# Substitutions in a minibinder against an iron chaperone

The target is an iron chaperone from Bifidobacterium tsurumiense.

Target sequence: MTENAVDAKLIEEYIAEQPEERQAILRKVHETIDAAIGQYTATMAYGMPTYRGRRNIIHFASQKHLLGIYPGSQAIVQFAEELKPYKTSKGAIQFPFDKPIPYELIGRIAKWGYGQQS

Starting binder: NQLIQEAKALFSRFEQDPENQELYEDGMAFVDFVAMQPTITREQRERLQRWYQQFLALDRRLRRRRRR

This is the structural model for those sequences.
């Protein structure tokens, strides 16, 4: 098997290791990113589920109280207006689990990042 | 901590290849991720913050050179 062979299984294994109450949200995050981008290889970069096309496009991580989305600094700049309600850094977006997760926004960010690599 | 050692390795790679935009983006993401872990000590968090600021400083320097 090449490094490209461990796609959906790798991400599902990560999700299954998370607290049960988080798993539905994380599965929806994966489904959203998967649907939004084209061909990718799933990998565990730096302990995070990672969607890699020609380069790493987006990562996510389940933290104790928040979903971390790591789409690259250019994506955070591009979506700055829509991200104003959320805590961000140059490389990370924080979505608290106790608020609705904006799946549609996450999907658009992932799609934008995928389009930039081509 | 294994995450801290991985962050150190990533920063060392960035120092050796500072125009590598992918390495910059991955480093920024990883440092932010590690800083959120509940097992990180205050000293480890301060170290991560220093690396983060060094990523930012080098990127600003490269942007100035490119514009000139």
């Amino acid at each position: 098997m090449t490094e490209n062979a461990v796609d959906a299984k790798l991400i599902e294994e990560y999700i299954a290791e998370q607290p049960e109450e988080r798993q539905a949200i994380l599965r929806k995050v994966h489904e959203t990113i998967d649907a939004a981008i084209g061909q990718y290889t799933a990998t565990m970069a730096y302990g995070m589920p990672t969607y890699r096309g020609r380069r790493n496009i987006i990562h996510f991580a389940s933290q104790k109280h928040l979903l971390g989305i790591y789409p690259g600094s250019q994506a955070i700049v591009q979506f700055a207006e829509e991200l104003k309600p959320y805590k961000t850094s140059k490389g990370a977006i924080q979505f608290p689990f106790d608020k609705p997760i904006p799946y549609e926004l996450i999907g658009r960010i992932a799609k934008w990042g995928y389009g930039q690599q081509s | 901590n294994q995450l801290i050692q991985e962050a150190k390795a990533l920063f060392s790679r960035f120092e050796q290849d500072p125009e590598n935009q992918e390495l910059y983006e991955d480093g920024m993401a990883f440092v932010d991720f590690v800083a959120m872990q509940p097992t990180i000590t205050r000293e480890q968090r301060e170290r991560l913050q220093r690396w983060y600021q060094q990523f930012l400083a080098l990127d600003r320097r490269l942007r100035r050179r490119r514009r000139r």

Everything said here about binding, structures and outcomes alike, comes from computed predictions rather than measurements.

## 1. D26Y and D32I

In the binder's second helix, Asp26 rests against target Tyr46 and hydrogen-bonds to Asn56, while Asp32 bonds to target Ser89 and touches Ala92. The modelled interface deteriorates, and the starting design stays. The mutant has no reliable pose, perhaps because two small polar anchors give way to bulkier, greasier groups.

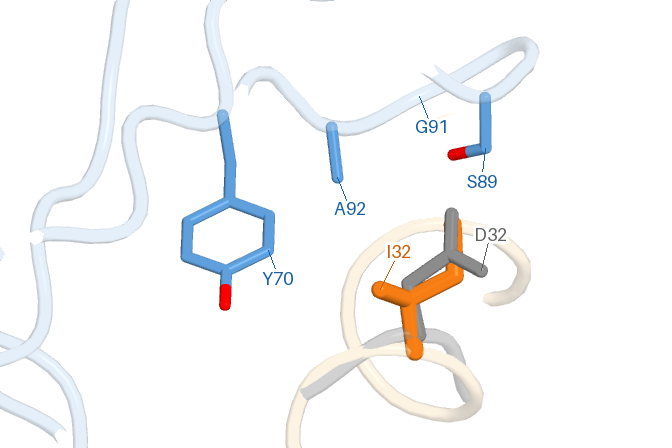
D32I, overlaid on the earlier pose, with the old side chain gray, the new one orange, and target Tyr70, Ser89, Gly91 and Ala92 blue. Here and below, any dashes link polar atoms that lie close in one sampled model; some don't hold up in repeat predictions, and the text doesn't count them.

## 2. E6V and E25L

Binder Glu6, in the first helix, only grazes target Tyr46, whereas Glu25 lies against target Gly72 and hydrogen-bonds to Ser73's side chain and backbone. This mutant comes out behind in the prediction. Its placement is uncertain, plausibly because leucine cannot make those bonds.

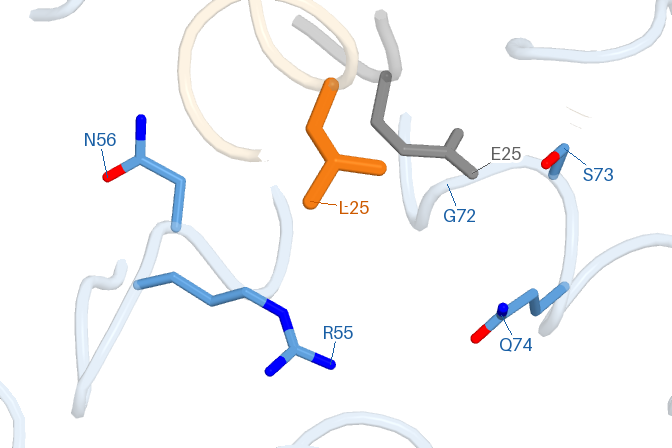
E25L near target Gly72, Ser73 and Gln74.

## 3. Q21N, A29I, D32E and A35L

Binder Ala29 touches target Tyr70, and Asp32 bonds to target Ser89; Gln21 and Ala35 have no lasting partners. The modelled interface improves, making this the best design so far.

Ile29 reaches target His59 as well as Tyr70. Glu32 keeps Ser89 and adds bonds to the target backbone at Lys90, Gly91 and Ala92, suggesting that the extra methylene brings its carboxylate within reach of this loop. Asn21 and Leu35 remain unengaged, and no single substitution can claim the gain.

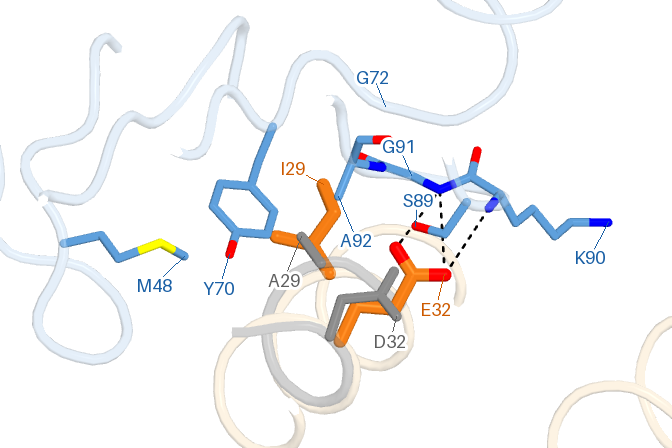
D32E and A29I beside target Tyr70 and the Ser89–Ala92 loop.

## 4. E22I and D26E

Binder Glu22 forms a salt bridge with target Arg52 and leans on Arg55; Asp26 now bonds to target Tyr46 and Asn56. In the prediction the pair falls behind. No dependable pose emerges. Isoleucine cannot pair with arginine's charge, though the longer acid at 26 may also fit poorly.

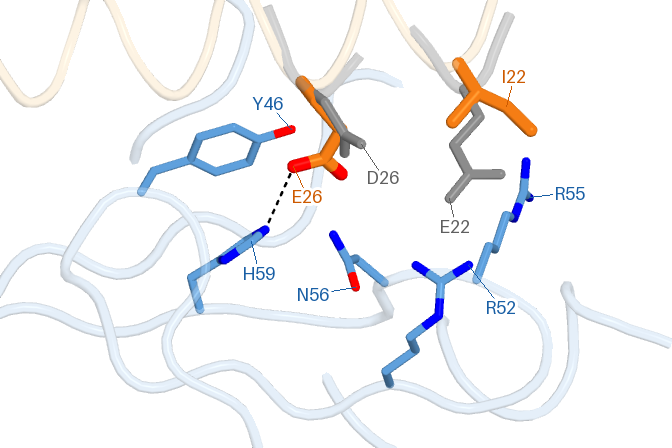
D26E and E22I near target Tyr46, Arg52, Arg55 and Asn56.

## 5. Y24F and M28V

Binder Tyr24 hydrogen-bonds to target Lys90, and Met28 spreads across target Ser73, Lys90 and Gly91. The mutant comes out ahead in the prediction, and both substitutions are kept. Phe24 and Val28 each nestle against Lys90, whose hydrocarbon stem may suit nonpolar neighbours. A compact valine might also let the helix sit more comfortably.

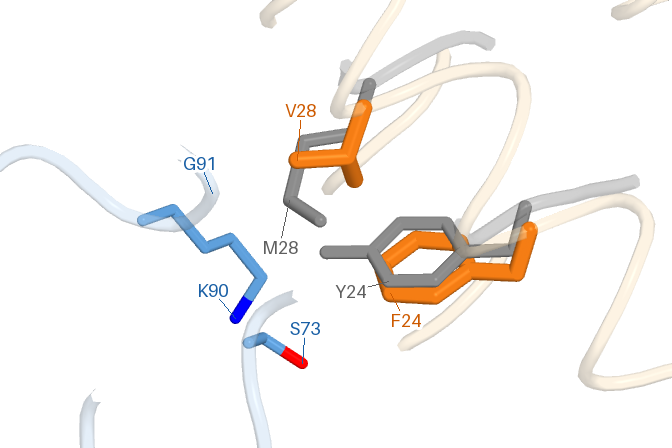
M28V and Y24F with target Ser73, Lys90 and Gly91.

## 6. E22W, E32W, M36S and Q37Y

Binder Glu22 pairs with target Arg52, Glu32 grips the target's Ser89–Ala92 loop, Met36 contacts target Leu66 and Gln94, and Gln37 brushes target Gln63. The modelled interface deteriorates sharply. The binder cannot be placed with confidence, probably because large rings replace two anchoring carboxylates, although all four substitutions may contribute.

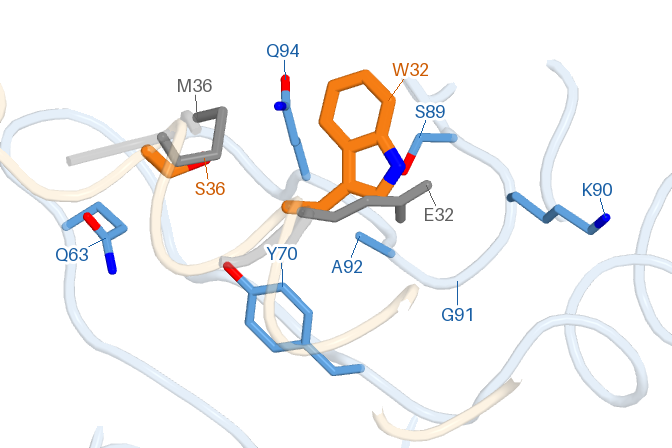
E32W and M36S near target Gln63, Ser89, Lys90 and Gln94.

## 7. V28L and Y52F

Binder Val28 sits against target Lys90, which Tyr52, in the binder's third helix, scarcely reaches. This pair comes out behind in the prediction. Leu28 adds target Ser73 and Gly91, as methionine did, but binder Phe24 and Glu32 stop packing against Lys90, and Phe52 has no stable partner. The longer side chain may crowd its neighbours.

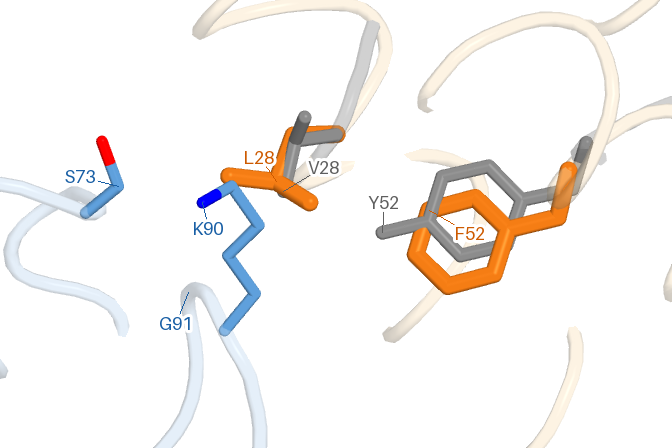
V28L and Y52F with target Ser73, Lys90 and Gly91.

## 8. E6R, E25D, F33Y and M36L

Binder Glu6 is unengaged, and Glu25 bonds to target Ser73. Phe33 covers Met48, Ala61 and Tyr70 on the target's strands, while Met36 touches target Leu66 and Gln94. The modelled interface improves greatly, giving a new best design so far.

Tyr33 keeps the old ring's contacts, adds target Tyr46 and Gln63, and bonds to Gln63 through its own backbone. Leu36 also meets Gln63. Asp25 retains the Ser73 bonds and touches target Gly72; Arg6 stays free. Closer seating at both ends of the helix may explain the shared gain, which comes despite binder Asp26 losing its bond to target Asn56.

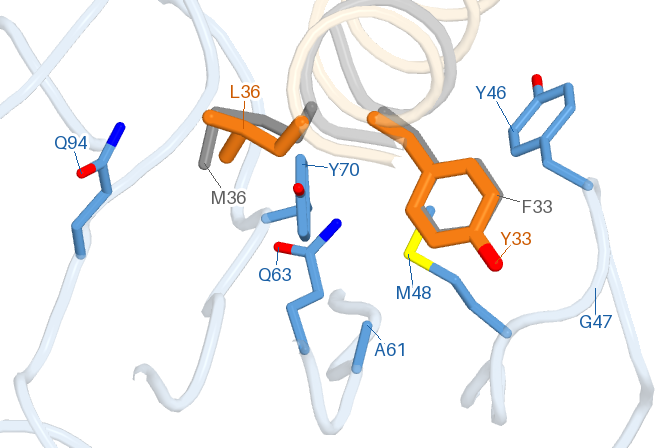
F33Y and M36L among target Tyr46, Met48, Ala61, Gln63 and Tyr70.

## 9. N21G, F24Y, E32R and Q37R

Binder Asn21 now engages target Ser73 and Gln74, Phe24 touches target Ser73 and Lys90, Glu32 holds the target's Ser89–Ala92 loop, and Gln37 bonds to target Gln63. The prediction puts this mutant far behind. It yields no trustworthy pose. Charge reversal at 32 is a likely cause, since arginine cannot accept bonds from backbone amides and would sit beside the positive Lys90.

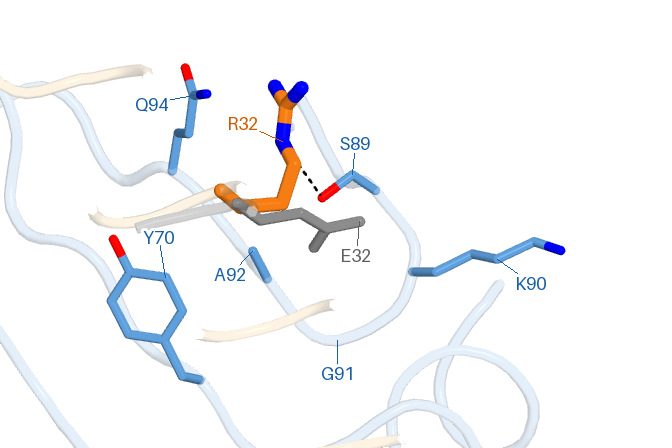
E32R near target Ser89, Lys90, Gly91 and Ala92.

## 10. E32Q and Y33F

Binder Glu32 bonds along the target's Ser89–Ala92 loop, and Tyr33 spans the target from Tyr46 to Gln63 and Tyr70. Conservative as the substitutions look, the modelled interface deteriorates badly. Gln32 keeps the Ser89 bond but loses those to the loop backbone, and Phe33 gives up Tyr46 and Gln63. The charge, the hydroxyl or both seem important.

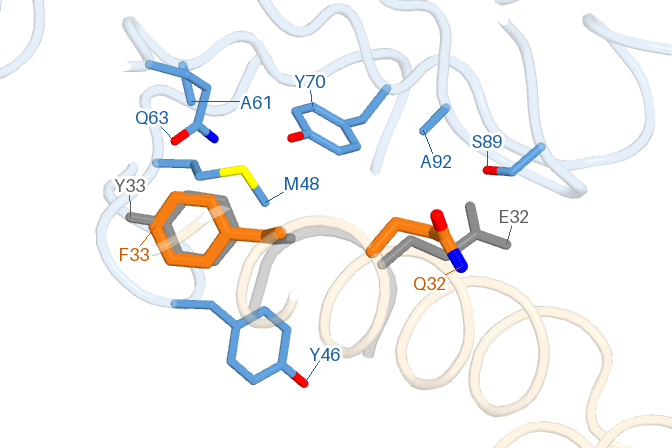
Y33F and E32Q with target Tyr46, Gln63, Tyr70, Ser89 and Ala92.

## 11. F24Y and Y52H

Binder Phe24 lies against target Ser73 and Lys90, while Tyr52 skims Lys90. The prediction is essentially unchanged, so the best design so far stands. Tyr24 keeps only Ser73, and His52 finds no regular partner. Either ring appears tolerable at 24, hinting that the gain in mutant 5 owes more to Val28.

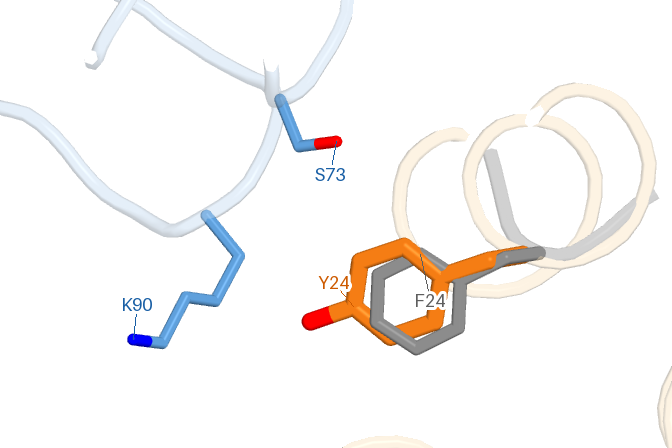
F24Y beside target Ser73 and Lys90.

## 12. N21Q, V28I, F30Y and L36A

Binder Asn21 engages target Ser73 and Gln74; Val28, Phe30 and Leu36 touch target Lys90, Tyr46 and Gln63, respectively. The mutant comes out about level in the prediction and is not adopted. Gln21, Ile28 and Tyr30 preserve their predecessors' contacts. Ala36 hardly reaches the target, and binder Tyr33 loses Gln63, with no evident overall cost.

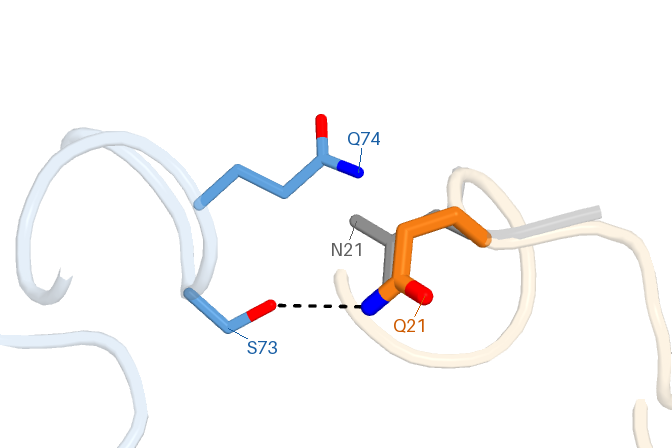
N21Q beside target Ser73 and Gln74.

## 13. V28I and L36A

Binder Val28 rests on target Lys90, and Leu36 on target Gln63. With just these two substitutions, the modelled interface deteriorates. Ile28 keeps Lys90, but Ala36 makes only faint contact, and binder Tyr33 and Gln37 both let go of Gln63. Leucine may support this end of the interface. N21Q or F30Y apparently compensates in mutant 12, though the contacts do not show how.

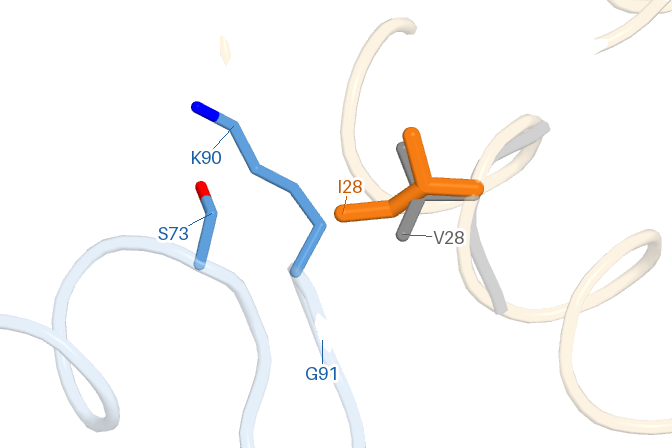
V28I with target Ser73, Lys90 and Gly91.

## 14. E22R and Y52D

Binder Glu22 pairs with target Arg52 and touches Arg55; binder Tyr52 just reaches target Lys90. This mutant lands far behind in the prediction. Arg22 still touches Arg55 but forfeits the salt bridge, placing a positive charge among target arginines. Asp52 gains a salt bridge to Lys90, which either fails to compensate or itself disturbs the loop, as binder Glu32 loses its bond to target Ala92.

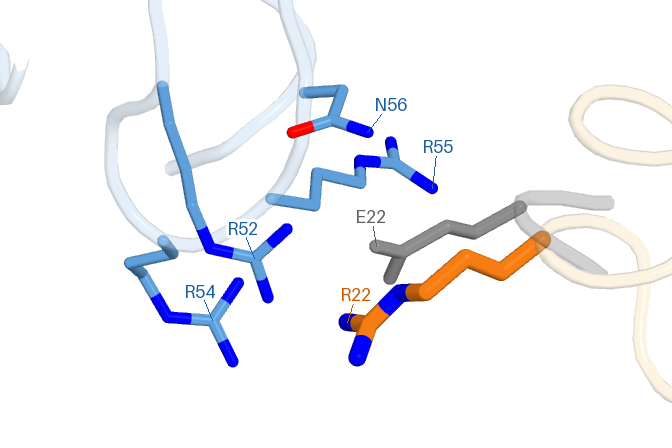
E22R near target Arg52, Arg54, Arg55 and Asn56.

## 15. P38D and L62E

Neither Pro38, in the loop after the binder's second helix, nor Leu62, in its third helix, touches the target consistently. The modelled interface improves, and both substitutions are carried forward. Asp38 only brushes target Lys64, and Glu62 stays unengaged, so direct contacts explain little. Added negative charge may suit the basic target surface.

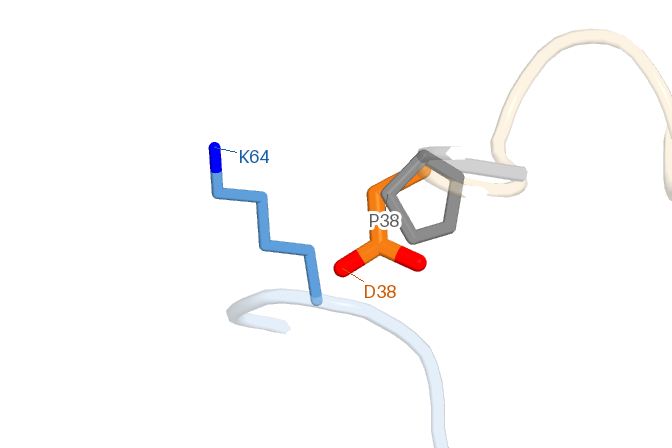
P38D near target Lys64.

## 16. F30W, Q37L, D38S and Y52F

Binder Phe30 contacts target Tyr46 and Gln37 bonds to target Gln63, while Asp38 and Tyr52 lightly touch target Lys64 and Lys90. The prediction leaves this mutant far behind. Trp30 still meets Tyr46, but the other three new residues have no stable contacts, and binder Asn21 loses its bond to target Ser73. Lost polar contacts, or a helix shifted by the larger ring, could be responsible.

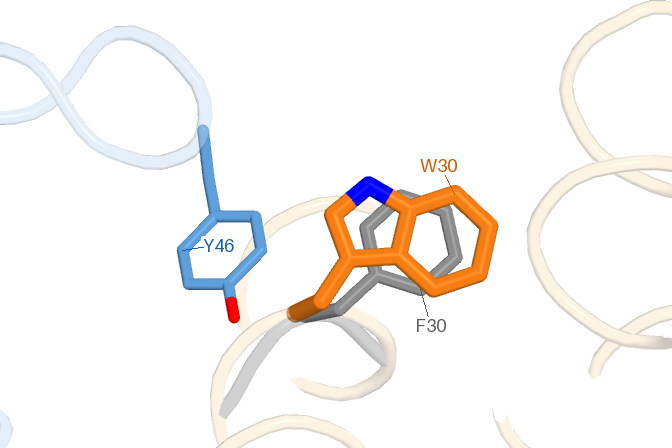
F30W beside target Tyr46.

## The best design overall

Mutant 15 is the best design, combining the substitutions of mutants 3, 5, 8 and 15. It comes out far ahead of the start in the prediction, with a confidently modelled interface.

Final binder: NQLIQRAKALFSRFEQDPENNELFDDGVIFVEYVLLQDTITREQRERLQRWYQQFLALDRRERRRRRR

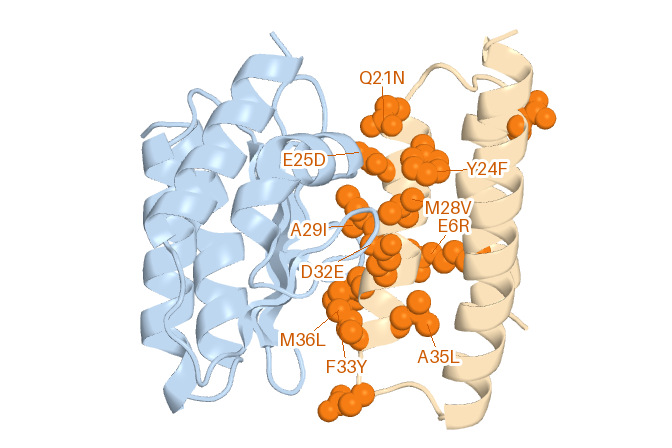
The final complex, with the target pale blue, the binder pale orange and side chains that differ from the start as orange spheres.

## What this target wants

The binder's second helix carries the interface. The predictions favor three acidic anchors: Glu22 opposite target Arg52 and Arg55, Asp25 or a similar acid at target Ser73, and Glu32 against the backbone of the target's Ser89–Ala92 loop.

Between and beside them, the predictions favor Tyr33 and Ile29 over the target's strands around Tyr70, Phe30 against target Tyr46, and an aromatic residue at 24 with compact Val28 near target Lys90. At the ends, they favor an amide at 21 for target Ser73 and Gln74, Leu36 and Gln37 for target Gln63, and possibly an acid at 38.

Mutants that remove or reverse the anchoring charges, replace Asp26, put leucine at 28 or strip the polar groups from 37 and 38 all fall behind in the predictions. Because substitutions always come in groups here, each preference remains an inference.